# Side-chain replacements in a minibinder against an Alkaliphilus PRC-barrel protein

The target was a PRC-barrel domain-containing protein from Alkaliphilus.

Target sequence: MIKETDFIRLPILKEDHEPLSYEIKDIIYCFKDFRILGLYLQQINSIKYTKILPYTKIKNITEEGILIYSINDIVDVDEIAEIKDAINNKSVIGYEIYSNTGGIIGVVKDALLQIRSGKVLGFIMSEGLFDDLVNGYSFLPLVEGINFYEYKIMLNNEEQLKILPQQGGLKKMLGIDR

Starting binder sequence: MMTREEAAAAFYFFVFKNGKDLTEEEEEKFEELVEKILDENSDEDGFVDFSEDSVDAIEEYILEFLESLQ

Predicted complex (target, then binder):
């Protein structure tokens, strides 16, 4: 389990742990499944080249970096139809979260990622500058029944009730210490 | 009552609040711990219910797991 903001800082490593001259520019998601499809890579010192690493081509993720099976798994955007169709479904850090009545609930500050599956577990969200200082962030879990809207997160009342509190121990997160 | 997925989300967020990213191997071990916790506290319909005492024990298990990752 890793934060998106930590994950994108990891180097990409060849099979013998030699770092490649790529950096992660963005993450490409499937919003239907809340999964990572691939990594949008840019070659260091090159502005014109963007490449894709499909998530399924990652061998292992450690504190040292993202180990791949082969450099040949880094491909052009157009080579994988599923990724090409989703190319606009990028990281939503900084996006606004809305209620079904149109009010702003918060802003996405990070995402929690499950490494093995590439699943997005949920979003770390800010409910405002004052709330951040006093209470910290809250968590919007991406569980069954939450609909992810393209380029926005819009929640119904049931989904809003699933937001985990910024403060307290596990008892408060599980609704025991109301 | 909550679903197993909702309870698991709380456990993952609790780990986040303790400031640790997990490696792939550590994630696998944590997922096994989560499944054990859910199995011990769920009914056959896939809903979970927690007592104050069971949550205290669960929190201790998770913190001990995190401490063991050195």
């Amino acid at each position: 389990m890793i934060k998106e903001t930590d994950f994108i800082r990891l180097p990409i490593l060849k099979e013998d742990h030699e770092p490649l001259s790529y950096e992660i520019k963005d993450i490409i998601y499937c919003f239907k499944d809340f999964r990572i499809l691939g990594l949008y890579l840019q070659q260091i010192n090159s502005i014109k080249y963007t490449k894709i690493l499909p998530y399924t081509k990652i061998k292992n993720i450690t504190e040292e970096g993202i180990l791949i099976y082969s450099i040949n798994d880094i491909v052009d955007v157009d080579e994988i139809a599923e990724i090409k169709d989703a190319i606009n479904n990028k990281s939503v850090i900084g996006y606004e979260i809305y209620s079904n009545t149109g009010g702003i609930i918060g802003v996405v500050k990070d995402a929690l990622l499950q490494i093995r599956s590439g699943k997005v577990l949920g979003f770390i969200m800010s409910e405002g500058l004052f709330d951040d200082l006093v209470n910290g962030y809250s968590f919007l879990p991406l569980v069954e029944g939450i609909n992810f809207y393209e380029y926005k997160i819009m929640l119904n009342n049931e989904e809003q009730l699933k937001i985990l509190p910024q403060q307290g121990g596990l008892k408060k997160m599980l609704g025991i210490d109301r | 009552m909550m679903t197993r997925e909702e309870a698991a989300a709380a456990f993952y967020f609790f780990v986040f609040k303790n400031g640790k990213d997990l490696t792939e191997e550590e994630e696998e071990k944590f997922e096994e711990l989560v499944e054990k916790i859910l199995d011990e506290n769920s009914d056959e319909d896939g809903f979970v219910d927690f007592s104050e005492d069971s949550v205290d024990a669960i929190e201790e298990y998770i913190l001990e797991f995190l401490e063991s990752l050195q």

All structures and binding outcomes described here came from computation rather than measurement.

## Round 1: L22K and E24P

The starting binder ranked worse with L22K in a loop and E24P in helix 2. L22 had lain against target M1 and shared a backbone hydrogen bond with it, whereas lysine hardly reached it. Proline met target I61, T62 and E63 but gave up E24's salt bridge to target R116 and hydrogen bond to the I61 backbone. Either replacement could have been responsible, and neither was kept.

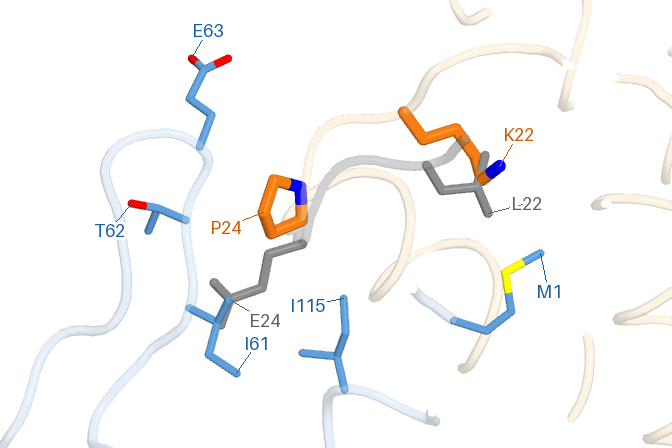
L22K and E24P near target M1, I61, T62, E63 and I115, with the old binder laid onto the new pose, old side chains gray, new ones orange and target residues blue. The close-ups each come from a single predicted structure, whose polar contacts are dashed; some don't hold up in repeat predictions, and the text doesn't count them.

## Round 2: A10I and V55A

Combining A10I in helix 1 with V55A in helix 3 gave a better predicted binder, which became the best design so far. A10 had touched only target L174, while the larger isoleucine also reached L164 and M173. Alanine at binder position 55 retained target K171 but let go of L170, L174 and I176. Fuller coverage of the hydrophobic patch by helix 1 may have outweighed that loss, although neither replacement was tested alone.

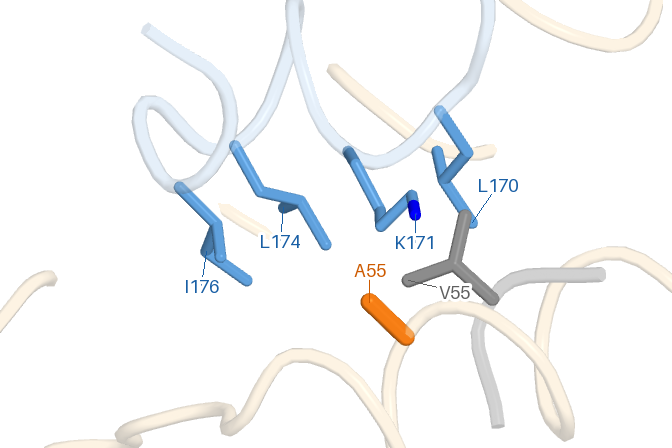
V55A beside target L170, K171, L174 and I176.

## Round 3: L22M and E28I

With L22M in the loop and E28I in helix 2, predicted binding was weaker, and the pair was dropped. Methionine preserved leucine's packing and backbone hydrogen bond with target M1. Isoleucine rested against target R116 as glutamate had, and binder E31 gained a salt bridge to that arginine. These contacts did not explain the decline.

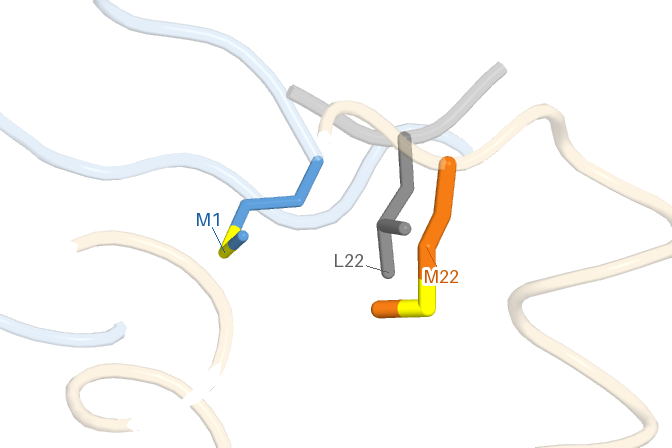
L22M next to target M1.

## Round 4: E6Q, F16E and E31L

E6Q and F16E in helix 1, together with E31L in helix 2, ranked far worse than the best design so far. The ring of F16 had contacted target M1, K3, L112 and I124, of which glutamate retained only L112. E6Q removed a salt bridge to target K162, and E31L a hydrogen bond to target Q114. Nonpolar packing and polar pairing were lost together, so their costs could not be separated.

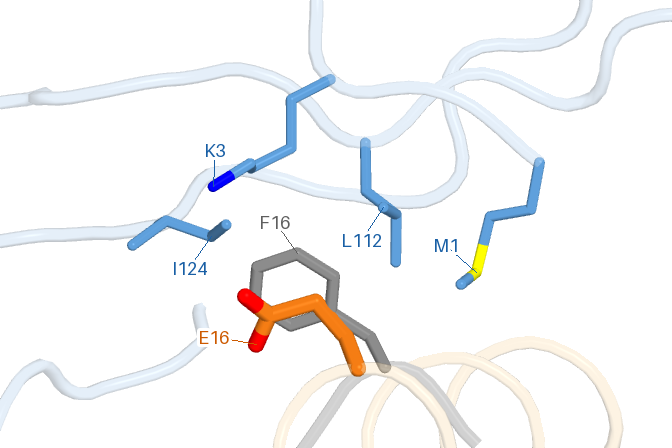
F16E among target M1, K3, L112 and I124.

## Round 5: E5A, F50M and E59G

E5A in helix 1, F50M in a loop and E59G in helix 3 resulted in a far poorer predicted binder. E5 had only grazed target K119, and methionine maintained F50's contact with target L174. The clearest loss was at binder position 59, where glutamate had leaned on target L170 and hydrogen-bonded to its backbone. Glycine scarcely reached L170, and its flexibility may also have destabilized the helix.

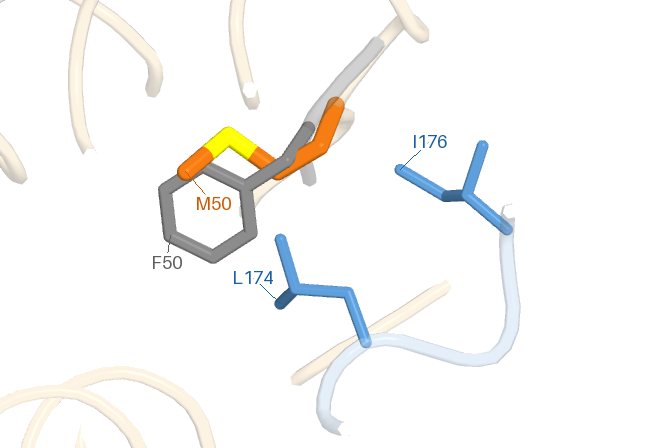
F50M near target L174 and I176.

## Round 6: E52Q and A55G

The helix 3 replacements E52Q and A55G weakened predicted binding. Glutamine exchanged E52's packing against target I176 for hydrogen bonds to target K171 and the I176 backbone. Glycine largely lost A55's contact with K171. The new hydrogen bonds were not enough to improve the design, perhaps because glycine supports a helix poorly.

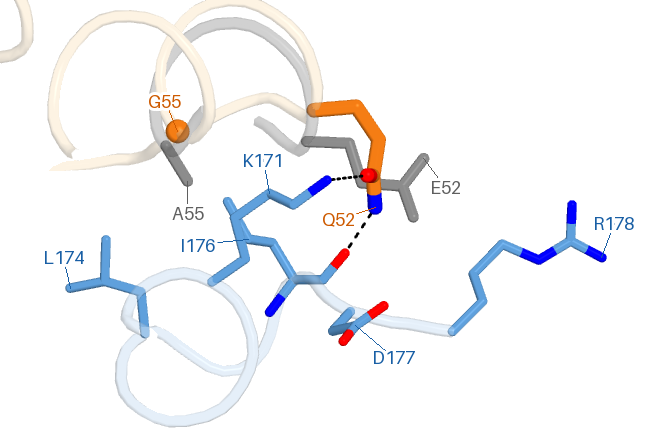
E52Q and A55G with target K171, L174, I176, D177 and R178.

## Round 7: E6R and E27D

The design carrying E6R in helix 1 and E27D in helix 2 ranked worse. Arginine turned E6's salt bridge with target K162 into a close approach of positive charges. E27 had hydrogen-bonded to the backbone of target M1, I115 and R116 while lying against Q114 and I115. The shorter aspartate lost that packing and the R116 bond. Both repulsion and reduced reach were plausible causes.

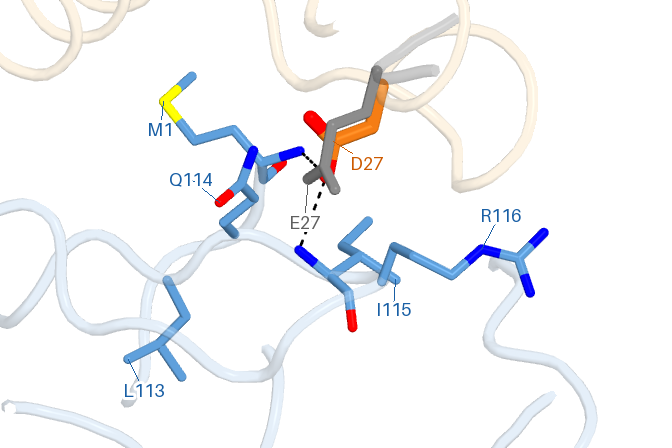
E27D beside target M1, L113, Q114, I115 and R116.

## Round 8: E27D and E59M

When E27D was paired with E59M in helix 3, predicted binding was far weaker than for the best design so far. Aspartate again held only the backbone of target M1 and I115. Methionine stayed against target L170 but lacked E59's hydrogen bond to its backbone, and binder D56 lost contact with target K171. The decline exceeded that of round 7, but neither round isolated E27D.

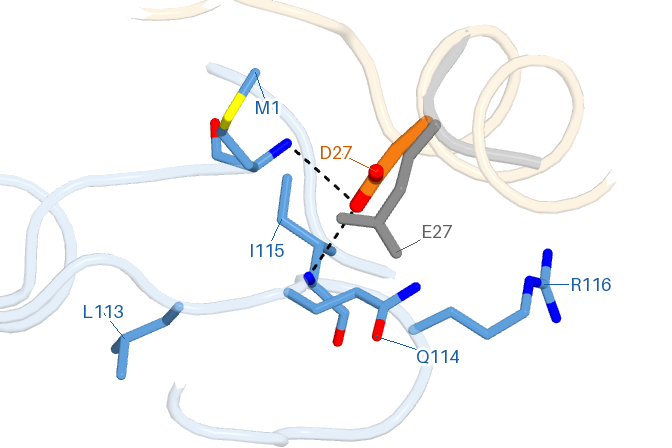
E27D with target M1 and the segment from L113 to R116.

## Round 9: F16E, D21L and E59F

F16E in helix 1, D21L in the following loop and E59F in helix 3 made a poorer predicted binder. This time E16 formed a salt bridge with target K3, though it still lost I124. Leucine removed D21's like-charge approach to target D6 and touched target I2. Phenylalanine met target L170 without E59's hydrogen bond. The more favorable charge pairing apparently did not make up for the losses.

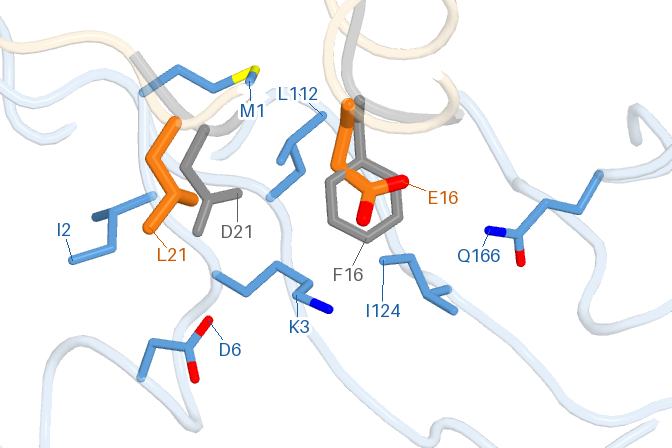
F16E and D21L near target M1, I2, K3, D6, L112 and I124.

## Round 10: F13V and F50W

Introducing F13V in helix 1 and the loop replacement F50W weakened predicted binding, leaving the round 2 design in place. Valine kept F13's contacts with target F139, L164 and M173 but not Q166. Tryptophan retained target L174 and added I176, which binder E52 no longer touched. A small, beta-branched valine may have suited this helical site less well, though tryptophan's bulk could also have mattered.

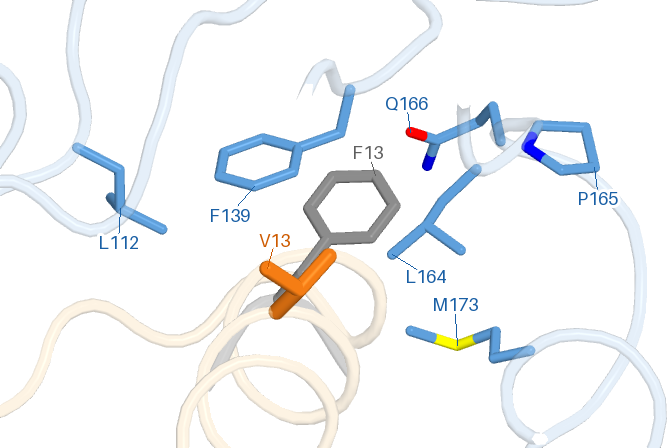
F13V among target L112, F139, L164, P165, Q166 and M173.

## Round 11: F13Y, K17R and K20F

With F13Y and K17R in helix 1 and K20F in the adjoining loop, predicted binding was stronger, and all three were carried forward. Tyrosine preserved the ring's contacts with target F139, L164 and M173 and added a hydrogen bond to the target Y137 backbone. Arginine bonded to the backbone of target P165 and Q166, where lysine had bonded to Q166 and G168. Binder residue 20 only brushed target M1 in either form. The revised hydrogen bonding was a plausible source of the gain, but no replacement was isolated.

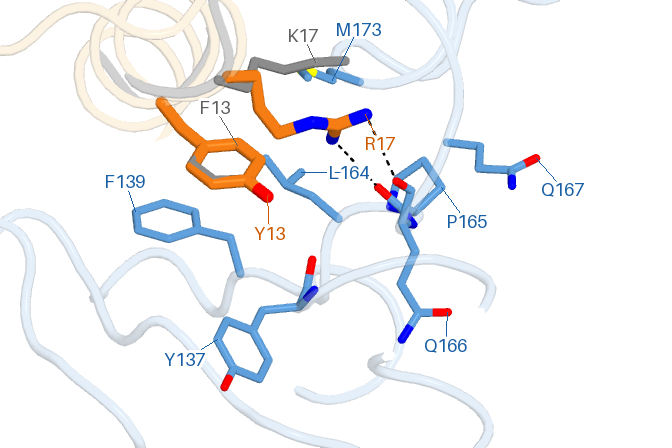
F13Y and K17R with target Y137, F139, L164, P165, Q166 and M173.

## Round 12: E24W and L66M

Adding E24W in helix 2 and L66M in helix 3 produced a design that ranked better and became the best design so far. E24 had contacted target N60, I115 and R116 and hydrogen-bonded to the I61 backbone. Tryptophan spread across target I58, K59, N60, I61, I115 and R116, and its own backbone bonded to R116. Binder residue 66 had no lasting target contact before or after, so the broad ring was the likelier, though unproven, contributor.

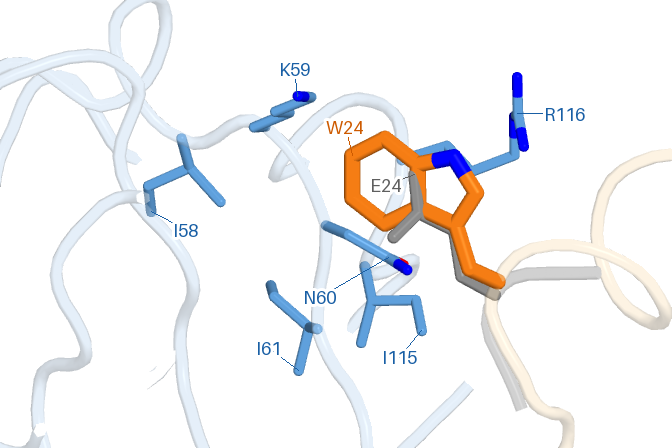
E24W beside target I58, K59, N60, I61, I115 and R116.

## Round 13: F16W and R17G

F16W and R17G, both in helix 1, yielded a poorer predicted binder and were discarded. Tryptophan reached the same target residues as F16, namely M1, K3, L112 and I124. Glycine gave up R17's contact with target M173 and its hydrogen bonds to the backbone of P165, Q166 and, by this stage, G168. Losing the arginine probably mattered more, leaving the effect of tryptophan uncertain.

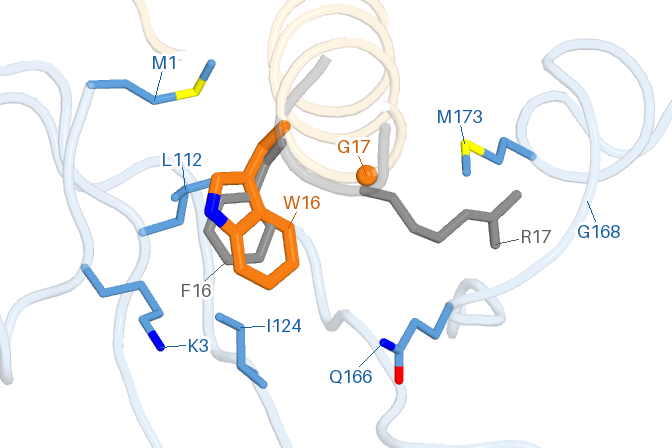
F16W and R17G near target M1, K3, L112, I124, Q166, G168 and M173.

## Round 14: A8S and E25D

After A8S in helix 1 and E25D in helix 2, predicted binding was essentially unchanged, so neither was adopted. Binder residue 8 had no persistent target contact as alanine or serine. Aspartate formed a salt bridge with target R116, which E25 had hardly reached. Binder E28 already paired with that arginine, which may have limited the value of another acidic partner.

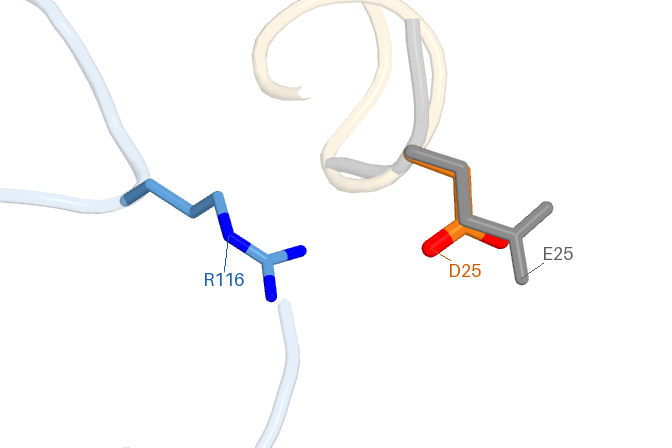
E25D next to target R116.

## Round 15: F16D and I62Y

The combination of F16D in helix 1 and I62Y in helix 3 ranked far worse. Aspartate formed a salt bridge to target K3 but lost I124, as glutamate had in round 9, again suggesting that an acid could not stand in for the ring on this largely nonpolar surface. Tyrosine lost I62's marginal contact with target L170. Binder I58 also parted from L170, and hydrogen bonds from binder R17 to target P165 and from binder E31 to target Q114 disappeared.

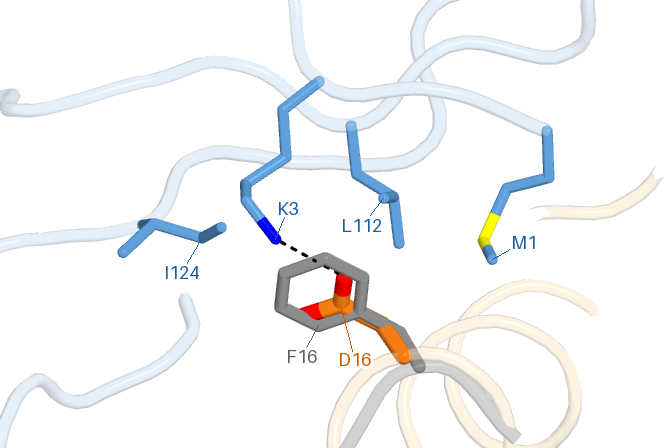
F16D among target M1, K3, L112 and I124.

## Round 16: A9V and E52N

A9V in helix 1 and E52N in helix 3 ranked about level with the best design so far and were not retained. Valine extended A9's contact with target L121 to F139 and P141. Asparagine exchanged E52's salt bridge to target K171 for a hydrogen bond, and binder I10 lost target L164. Gains and losses may have cancelled, or each may have been minor.

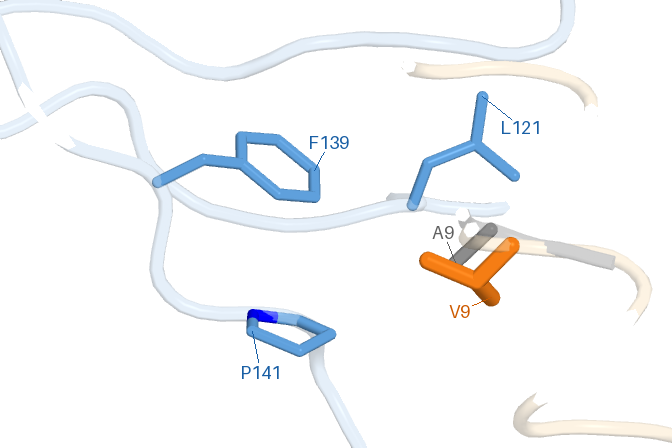
A9V beside target L121, F139 and P141.

## Round 17: D21T and W24F

The loop replacement D21T and the helix 2 replacement W24F gave a comparable predicted binder, and the best design so far stayed unchanged. Threonine removed the negative charge near target D6 but made little contact itself. Phenylalanine lost target I58 and K59, retained N60, I61, I115 and R116, and gained a backbone hydrogen bond with I61. A smaller aromatic ring thus appeared adequate, at least alongside D21T.

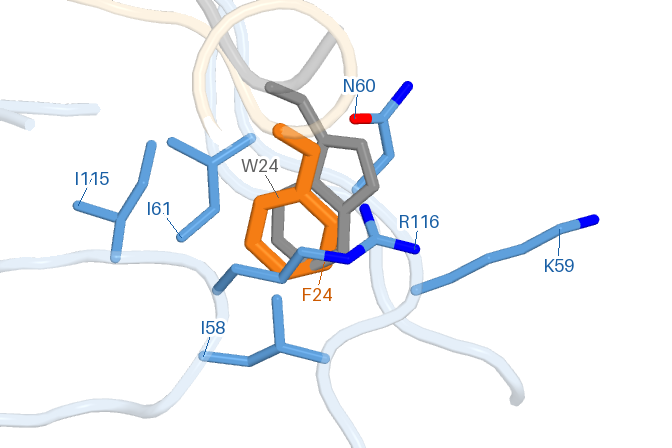
W24F with target I58, K59, N60, I61, I115 and R116.

## Round 18: M2I and F50L

The loop replacements M2I and F50L left predicted binding about the same and were not kept. Both original side chains had rested against target L174. Isoleucine only skimmed it, while leucine contacted target I176 instead. These binder positions seemed tolerant of some variation in nonpolar shape.

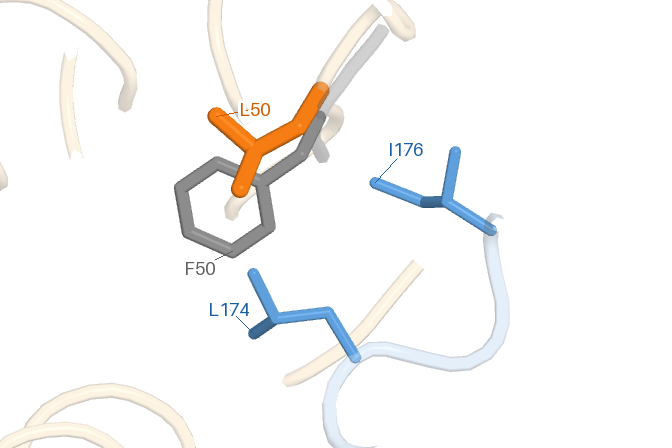
F50L beside target L174 and I176.

## The final design

The best design overall came from round 12 and ranked far better than the start, with a confidently predicted interface. It carried A10I, F13Y, K17R, K20F, E24W, V55A and L66M.

Final binder sequence: MMTREEAAAIFYYFVFRNGFDLTWEEEEKFEELVEKILDENSDEDGFVDFSEDSADAIEEYILEFMESLQ

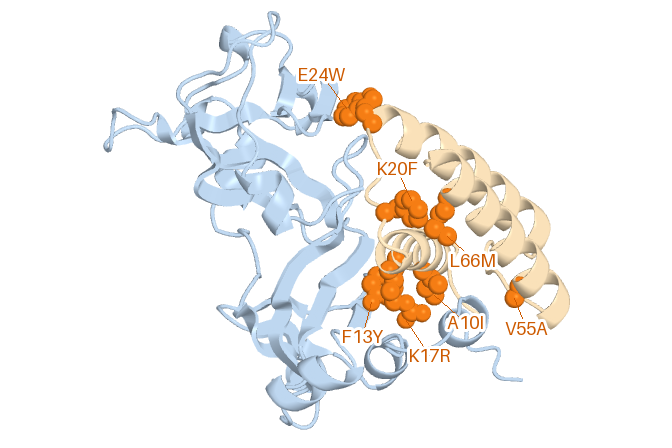
The whole final complex, with the target pale blue, the binder pale orange and side chains that differ from the start shown as orange spheres.

## What the predictions favored

Because replacements were always made in groups, preferences at single positions remained inferences. Along binder helix 1, the predictions favored substantial nonpolar side chains, with I10, F11, Y13 and F14 together covering target F139, L164, L170, M173 and L174. Y13's hydrogen bond to target Y137 was absent from the final model, making its ring the more consistent feature. Binder position 16 suited phenylalanine against target M1, K3, L112 and I124. Beside this core, the favored polar residues were glutamate at 6, opposite target K162, and arginine at 17, reaching the backbone of target P165, Q166 and G168.

In helix 2, the predictions favored tryptophan or phenylalanine at 24, against target N60, I61, I115 and R116, and the full length of glutamate at 27 for bonding to the backbone of target M1, I115 and R116. In helix 3, alanine sufficed at 55, with binder E52 and D56 pairing with target K171 and binder E59 lying against target L170.

The changes to avoid were those found in poorer predicted binders, chiefly an acid at binder position 16, a positive charge at 6, shorter side chains at 13 or 27, proline at 24, and glycine at helical positions 17, 55 or 59. An added salt bridge or hydrogen bond did not reliably strengthen predicted binding, particularly when existing packing was lost in the same round.